Fitting a nanobody to a bacterial nucleotidyltransferase domain protein

The site on this bacterial nucleotidyltransferase domain-containing protein mixes greasy side chains with charged ones. A binder has to cover the nonpolar surface without stranding a charge away from water or a partner. All structures and outcomes described here are computed, and none is measured in the lab.

Target sequence: MKAHLPAYPLYGPELPASIADLVRLGVFLSDPDRVLLFGSQARGSAAPWSDWDLAFVGIRDRGGFTRLRIDVEEEPITLRDVDLVPFEEAGAGLQEEILRDGVVLYEK

Starting nanobody: QVQLQESGGGSVQAGGSLTLSCAASGYISDKAWIGWFRQAPGKENEGVAAIVIEDGGATYADSVKGRFTISRDNAKDTVYLRMNSLKPEDTAIYYCASLSISSSSAIIKSYWGQGTQVTVSS

Here is the predicted structure of the unmutated complex.
Amino acid sequence: MKAHLPAYPLYGPELPASIADLVRLGVFLSDPDRVLLFGSQARGSAAPWSDWDLAFVGIRDRGGFTRLRIDVEEEPITLRDVDLVPFEEAGAGLQEEILRDGVVLYEK
Amino acid sequence: QVQLQESGGGSVQAGGSLTLSCAASGYISDKAWIGWFRQAPGKENEGVAAIVIEDGGATYADSVKGRFTISRDNAKDTVYLRMNSLKPEDTAIYYCASLSISSSSAIIKSYWGQGTQVTVSS
Repeated sequence: MKAHLPAYPLYGPELPASIADLVRLGVFLSDPDRVLLFGSQARGSAAPWSDWDLAFVGIRDRGGFTRLRIDVEEEPITLRDVDLVPFEEAGAGLQEEILRDGVVLYEK
Repeated sequence: QVQLQESGGGSVQAGGSLTLSCAASGYISDKAWIGWFRQAPGKENEGVAAIVIEDGGATYADSVKGRFTISRDNAKDTVYLRMNSLKPEDTAIYYCASLSISSSSAIIKSYWGQGTQVTVSS
């Protein structure tokens, strides 16, 4: 078996392969405590064009996370937007939403 | 169109050092990551270290922090993995990879080298 990203175990709902790969890459690059899915995809109410909202909690490699976030934002041709949220930097209202609706995808 | 060639593998005693090189040819975006991954017999592929071409930012797996250092040359044609204080558990085939984000149907594009064997004897 060669040429694949590390296969970190993921929990929660089944994700599109591209989103699962992005979560695994984000885990490798940013070394977080947890990654949570939130927003409409977590609530099960998403339309086909809905964003994928991913919260990263306890990020240990901020440079890796920041670069990943920039790389994602600079790819404007994506049919669906992906939002990478550093939990500790989010405002209190967004933090409450993430804790209320969030589904754990990854935990160290 | 991107080709990666690893070199520098070999056998050493525990506690020894090796430096791996990854020579890149073809176009690699300044925003790409170049990373080292390893696969030991009977184990899954594991990320080791990665460096961003544009600014040299580096990340490391917990198992190698403090022992391994990733770096690049000034021309950004070659990425190095300096491995110190080697342990038998570091025995693996080491692969160099170029990783980038794409907005098409595949979020991650990757190009992989052929691998170089590192063997650490106790």

Residues are numbered sequentially along each chain, not by an antibody scheme. At the start, the nanobody's CDR1 and CDR2 loops lie near the target helix bearing R67, CDR3 reaches that helix and the one bearing L22, and the framework meets the target's N-terminal stretch and F28. Every swap is in the nanobody, and each mutant is compared with the parent, the best design up to that point.

1. V52 in CDR2 rests against the target's R67. What does V52A do? Result: The mutant is expected to bind about as well as the parent, which stays. Alanine only grazes R67, and nanobody S103 loses a backbone hydrogen bond to target E75. The valine's contact seems to be worth little.

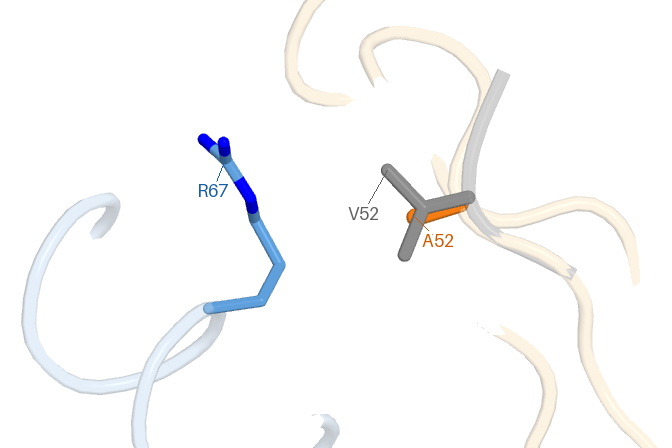
V52A beside target R67, with the old side chain gray, the new one orange and target residues blue. These views use one predicted model apiece and draw its polar contacts as dashes; the text follows the consensus of the predictions, so the two can differ.

2. In CDR3, S104 has no lasting target contact, while I108 sits against the target's L5, D21 and L25. How do S104G and I108V fare together? Result: This is expected to be a stronger binder and becomes the parent. V108 keeps D21 and L25 and trades L5 for L22, while G104 still has no partner. Nanobody K65 loses its salt bridge to target D31, and S103 a hydrogen bond to target E75. A smaller side chain and a more pliable loop may seat better, but neither swap can be credited alone.

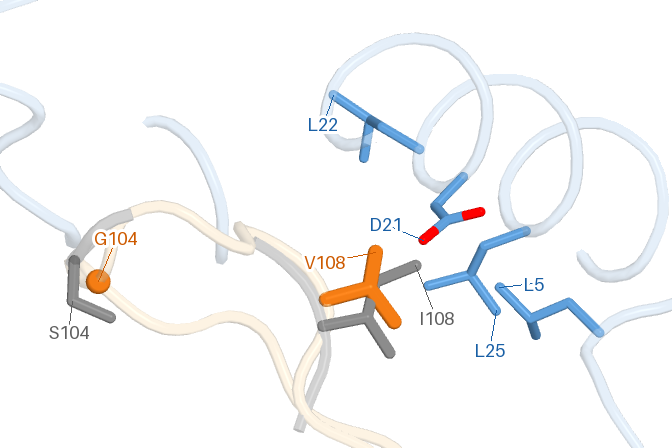
I108V and S104G with target L5, D21, L22 and L25.

3. D30 in CDR1 brushes the target's R67. In CDR3, L99 contacts target L5, I101 meets L68, D71, V72 and E75, and I107 meets S18 and L22. What follows from D30F, L99F, I101L and I107Y? Result: A far weaker binder is expected, so the parent stays. No reliable complex is modelled. Three new rings may crowd the interface, though no single swap can be blamed.

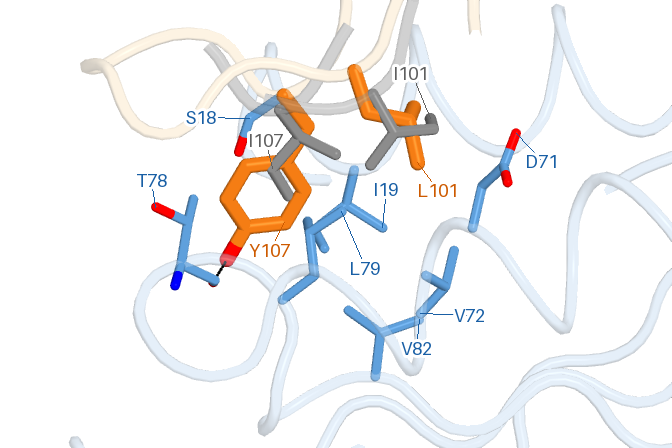
I101L and I107Y with target residues including S18, D71, V72 and V82.

4. K31 in CDR1 forms a salt bridge with the target's E74. What happens with K31M? Result: The mutant is expected to be a much weaker binder, with no well-defined position on the target, and is dropped. Methionine has roughly lysine's length without its charge, which suggests that the charge is what counts.

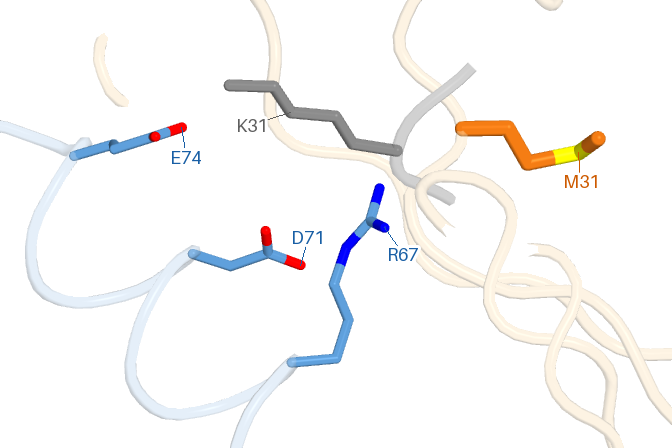
K31M placed on the parent's pose, with target R67, D71 and E74.

5. The parent's K31 still pairs with target E74. How does K31D compare? Result: It too is expected to be a far weaker binder, lacks a dependable pose and is set aside. Aspartate would put a negative charge near the target's acidic D71 and E74. Since neutral methionine also fares badly, losing the positive charge may be explanation enough.

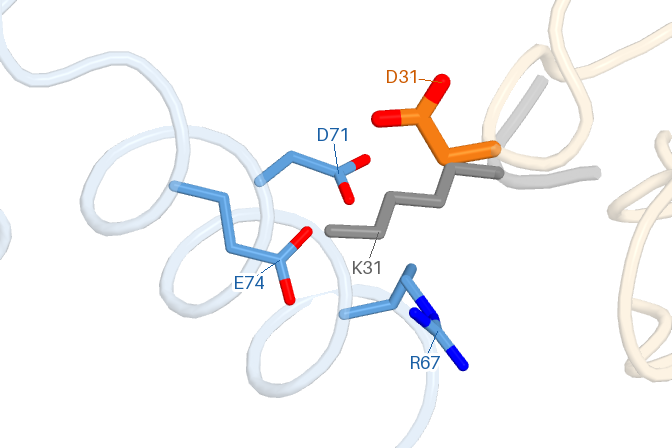
K31D with target R67, D71 and E74.

6. D55 in CDR2 makes a salt bridge to the target's R67, and V108 lies against target D21, L22 and L25. What about D55H with V108P? Result: The pair is expected to make a much weaker binder, and the parent stands. The mutant cannot be placed with confidence. Histidine gives up the negative charge and proline restricts the CDR3 backbone, so either could be responsible.

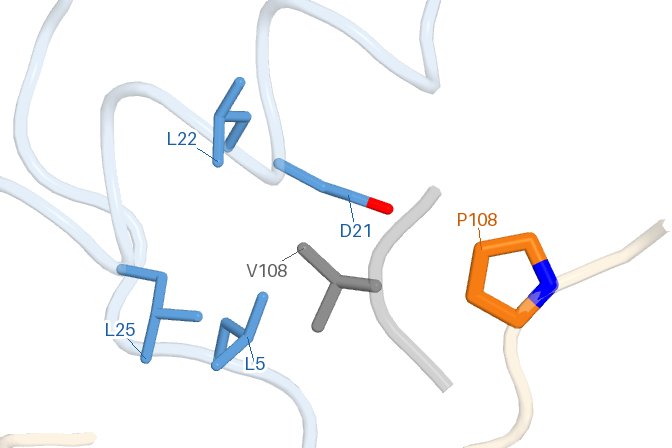
V108P placed on the parent's pose, with target L5, D21, L22 and L25.

7. V52 leans on the target's R67. What is the effect of V52L? Result: Predicted binding is essentially unchanged, and valine stays. Leucine also touches R67, and nanobody S103 gains a backbone hydrogen bond to target T78. As with alanine, the size of an aliphatic side chain appears to matter little here.

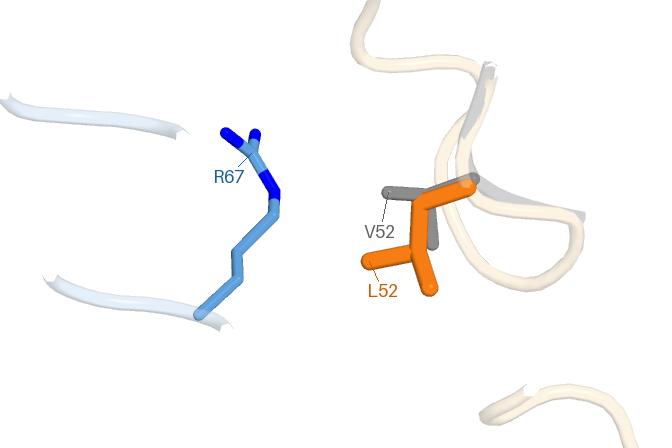
V52L next to target R67.

8. W33 in CDR1 lies against the target's L29 and R67. How does W33F do? Result: It is expected to be a stronger binder and is the new parent. Phenylalanine keeps the same partners, so the contacts do not explain the gain. Its smaller, wholly nonpolar ring may fit more easily between the leucine and the arginine's carbon chain.

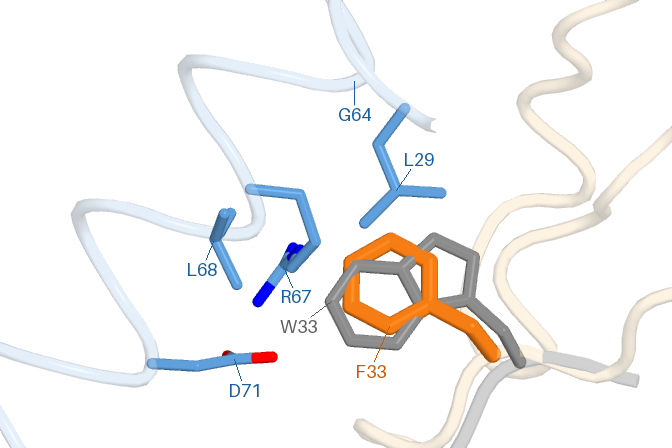
W33F with target L29, G64, R67, L68 and D71.

9. With F33 in place, V52 still contacts the target's R67. What does V52L do in this setting? Result: The mutant is expected to be about as good a binder as the parent and is not kept. Leucine again rests on R67, so the smaller ring at position 33 does not seem to create a use for it.

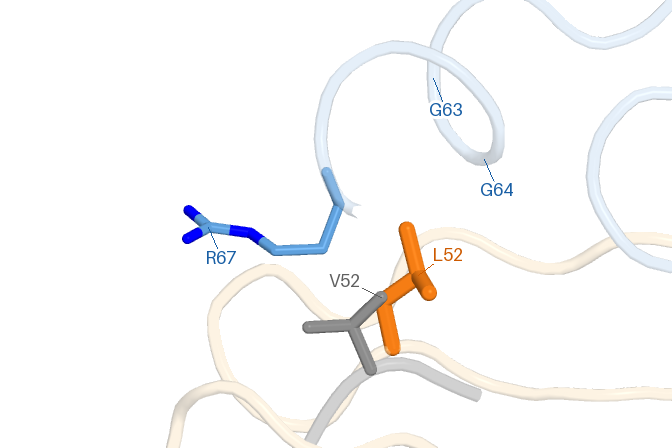
V52L with target G63, G64 and R67.

10. F33 touches the target's L29 and R67, and I107 touches target S18 and L22. What comes of F33N with I107F? Result: A weaker binder is expected, and the parent is retained. N33 holds L29 but loses R67. F107 leaves L22 and spreads over target S18, I19, T78, L79 and V82, while nanobody T59 and L99 gain contact with target D61 and L25, respectively. Losing the ring at 33 may outweigh these additions, although F107 could itself be the burden.

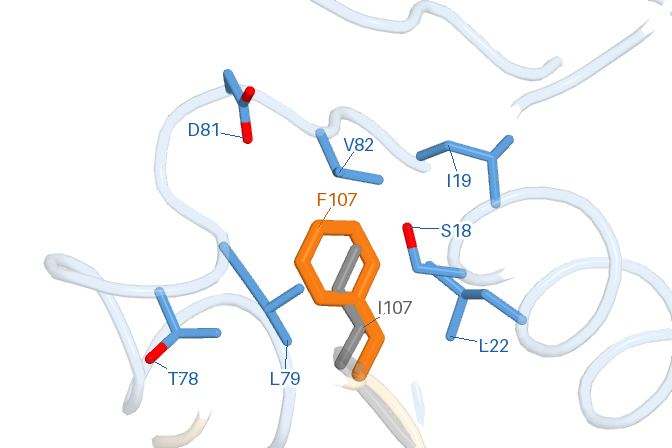
I107F with target residues including S18, I19, L22, T78, L79 and V82.

11. The parent still has V52 against the target's R67. How does V52F fare? Result: This mutant is expected to be a stronger binder, and it takes over as parent. The partner remains R67. Because alanine and leucine make no real difference, the likely advantage is the flat aromatic face, which can lie along an arginine and attract its positive charge.

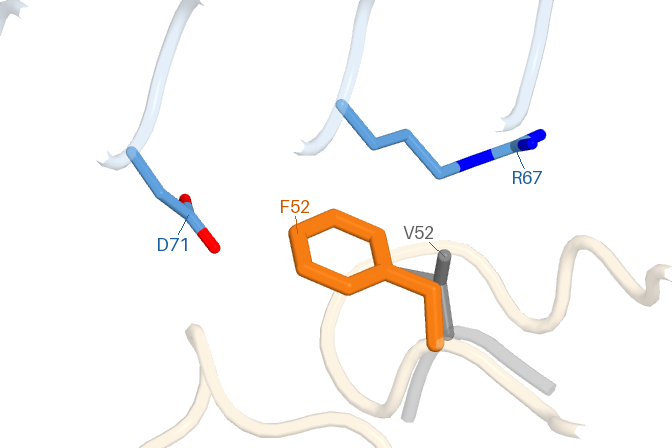
V52F with target R67 and D71.

12. K31 pairs with the target's E74, and A106 in CDR3 just reaches target S18. D30 and K109 have no lasting partners. What do D30S, K31R, A106G and K109I do together? Result: The combination is expected to be a stronger binder and is carried forward. The pose shifts, and R31 bridges to both D71 and E74 while resting on I70. G106 skims target S18, L22, V72 and V82, whereas S30 and I109 make no steady contact. Nanobody G104 gains backbone-to-backbone hydrogen bonds with target D71 and D81, and some framework contacts with the target's N-terminus are lost or rearranged. Arginine's broad charged tip plausibly helps, but its share is not isolated.

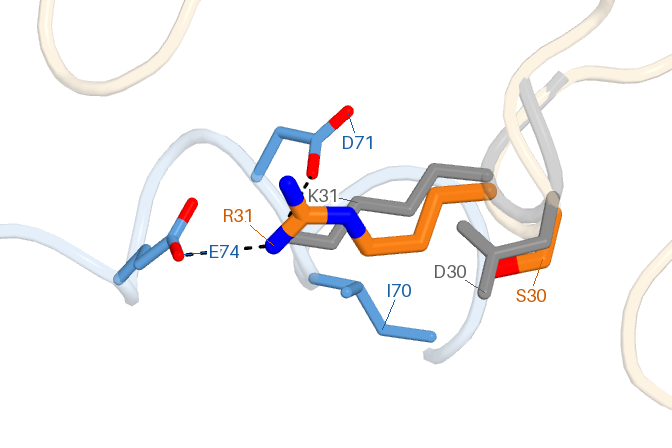
K31R and D30S with target I70, D71 and E74.

13. F33 remains against the target's L29 and R67. What happens with F33D? Result: The mutant is expected to be a far weaker binder, has no trustworthy pose and is discarded. An acid might in principle pair with R67, but this spot seems to need a nonpolar ring, and covering a charge beside L29 would be costly.

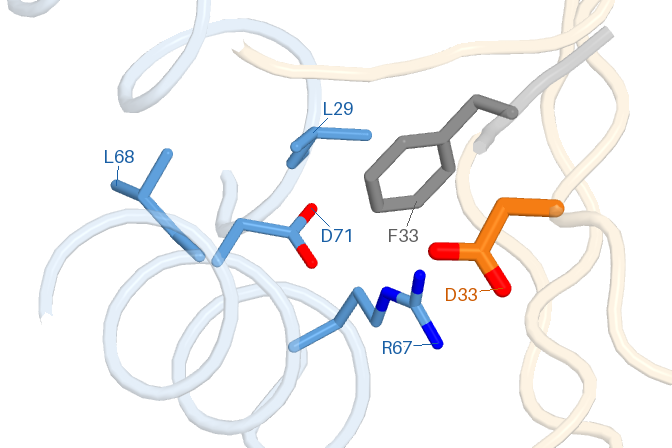
F33D with target L29, R67, L68 and D71.

14. In CDR2, F52 contacts the target's R67 and I70, D55 pairs with R67, and A58 grazes target D61. G104 bonds to the backbone of target D71 and D81. What follows from F52R, D55G, A58F and G104R? Result: A much weaker binder is expected, with no credible complex, and the parent stays. R67 would lose its acidic partner and face another positive charge, while position 104 may have no room for arginine. These possible causes cannot be separated.

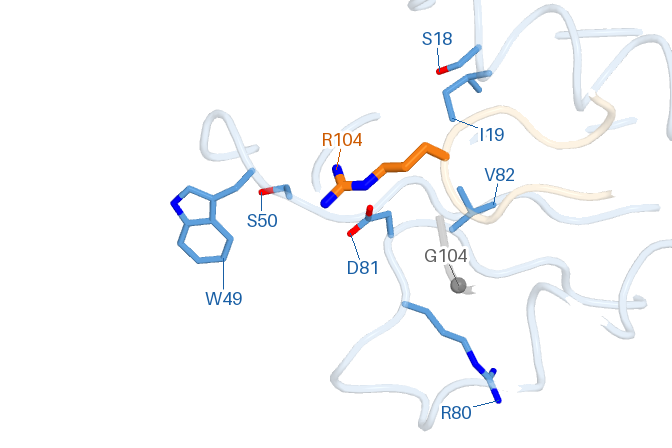
G104R placed on the parent's pose, with target residues including S18, R80, D81 and V82.

15. I101 in CDR3 sits against the target's L68. How does I101S compare? Result: It is expected to be a far weaker binder, so isoleucine stays. Serine hydrogen-bonds to target D71 and touches V72 but leaves L68, which nanobody F33 now contacts along with D71. Nanobody R31 loses its salt bridges to D71 and E74. The new hydrogen bonds apparently cannot repay the lost nonpolar contact and charge pairing.

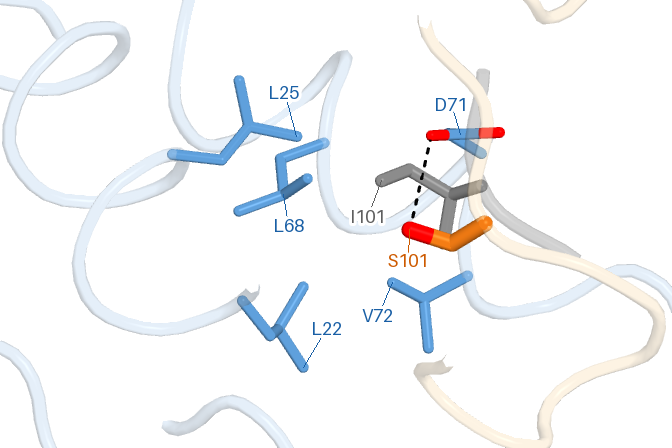
I101S with target L22, L25, L68, D71 and V72.

16. F33 meets the target's L29 and R67, and F52 meets R67 and I70. G104 bonds to the backbone of target D71 and D81, and S105 touches D81. What do F33V, F52Y, G104I and S105T do? Result: Together they are expected to give a much weaker binder, and none is kept. In a shifted pose, V33 retains only L29 and Y52 only R67. I104 has no lasting partner, and T105 merely brushes target T78. Losing the ring at 33 or glycine's close backbone approach could each contribute.

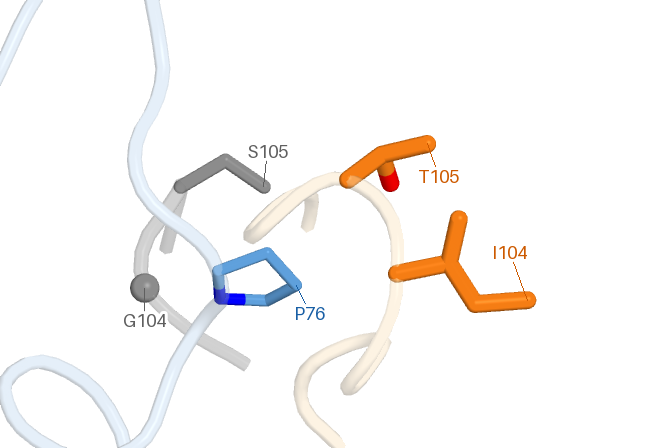
G104I and S105T near target P76, with the parent placed on the mutant's pose.

17. T59 in CDR2 touches the target's L29 and hydrogen-bonds to D61. L99 lightly contacts target L5 and L25, S105 meets D81, and V108 meets D21, L22 and L25. How do T59I, L99W, S105L and V108K fare? Result: This is expected to be a far weaker binder, and the parent holds. No convincing pose emerges. Possible causes include the lost hydroxyl at 59, added bulk in CDR3 and a lysine pushed against leucines.

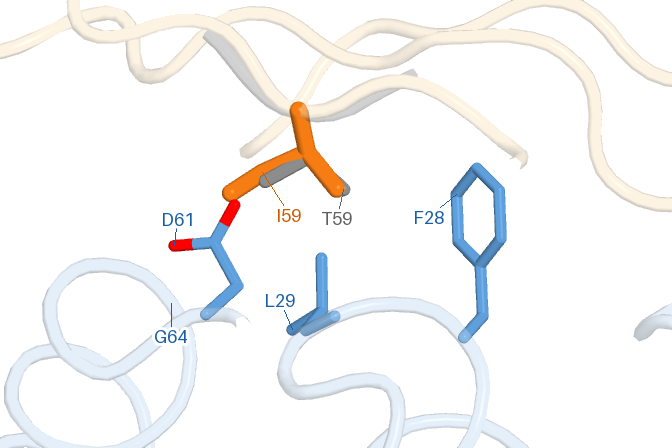
T59I with target F28, L29, D61 and G64.

18. R31 pairs with the target's D71 and E74 and touches I70, while D55 pairs with R67. T59 contacts target L29 and D61, and I101 contacts L68. What about R31Y, D55Q, T59F and I101T? Result: A much weaker binder is expected, with no settled placement, and the parent is unchanged. The earlier single swaps suggest that an uncharged residue at 31 or a polar one at 101 could be enough to cause this.

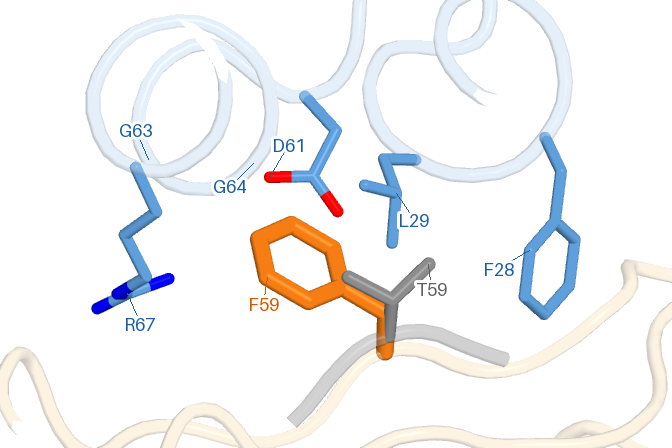
T59F placed on the parent's pose, with target residues including F28, L29, D61 and R67.

19. S105 in CDR3 lies against the target's D81. What does S105K do? Result: The mutant is expected to be a far weaker binder and is not adopted. Lysine only skims target D81 and V82, forming no salt bridge. Nanobody S103 loses its hydrogen bond to target E75, although G104 gains a backbone bond with target V72. The long side chain may unsettle the loop, but these contacts only partly account for so large a drop.

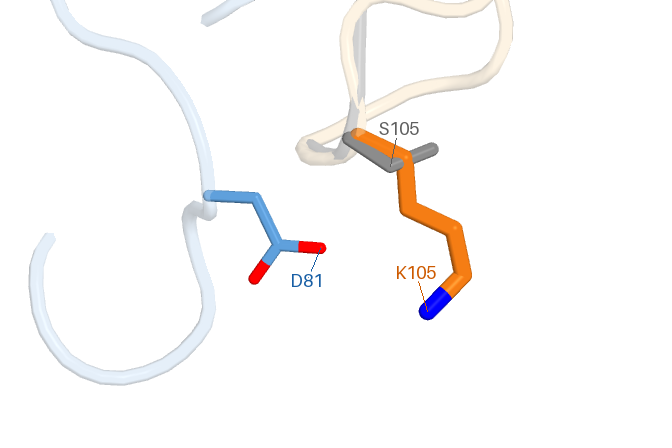
S105K beside target D81.

The best design overall is mutant 12, which carries D30S, K31R, W33F, V52F, S104G, A106G, I108V and K109I. It is expected to be a far stronger binder than the starting nanobody, and its interface is modelled with confidence.

Final nanobody: QVQLQESGGGSVQAGGSLTLSCAASGYISSRAFIGWFRQAPGKENEGVAAIFIEDGGATYADSVKGRFTISRDNAKDTVYLRMNSLKPEDTAIYYCASLSISSGSGIVISYWGQGTQVTVSS

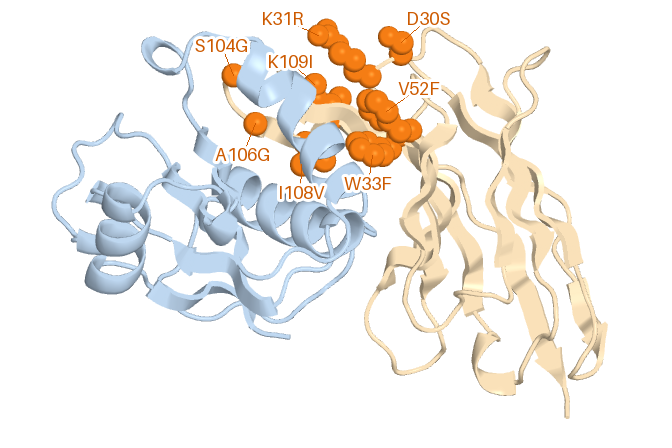
The whole final complex, with the target pale blue, the nanobody pale orange and side chains that differ from the start as orange spheres.

The predictions favor a positive side chain at nanobody position 31, facing the target's D71 and E74. They favor phenylalanine at 33, against target L29 and R67, and at 52, against R67 and I70. Position 101 appears to need a nonpolar side chain for target L68, and a small serine suits 105 beside target D81.

Other preferences are less certain, because they rest on combined swaps. These are an acid at 55 for target R67, threonine at 59 for L29 and D61, glycine at 104 for backbone pairing, and valine at 108 for the patch around L22 and L25. Framework contacts, including nanobody F37 on target F28 and W112 on target H4 and L5, complete the modelled interface but are untested.

The predictions argue against removing the positive charge at 31, putting an acid at 33 or making 101 small and polar. They also disfavor lysine at 105, despite the acid next to it.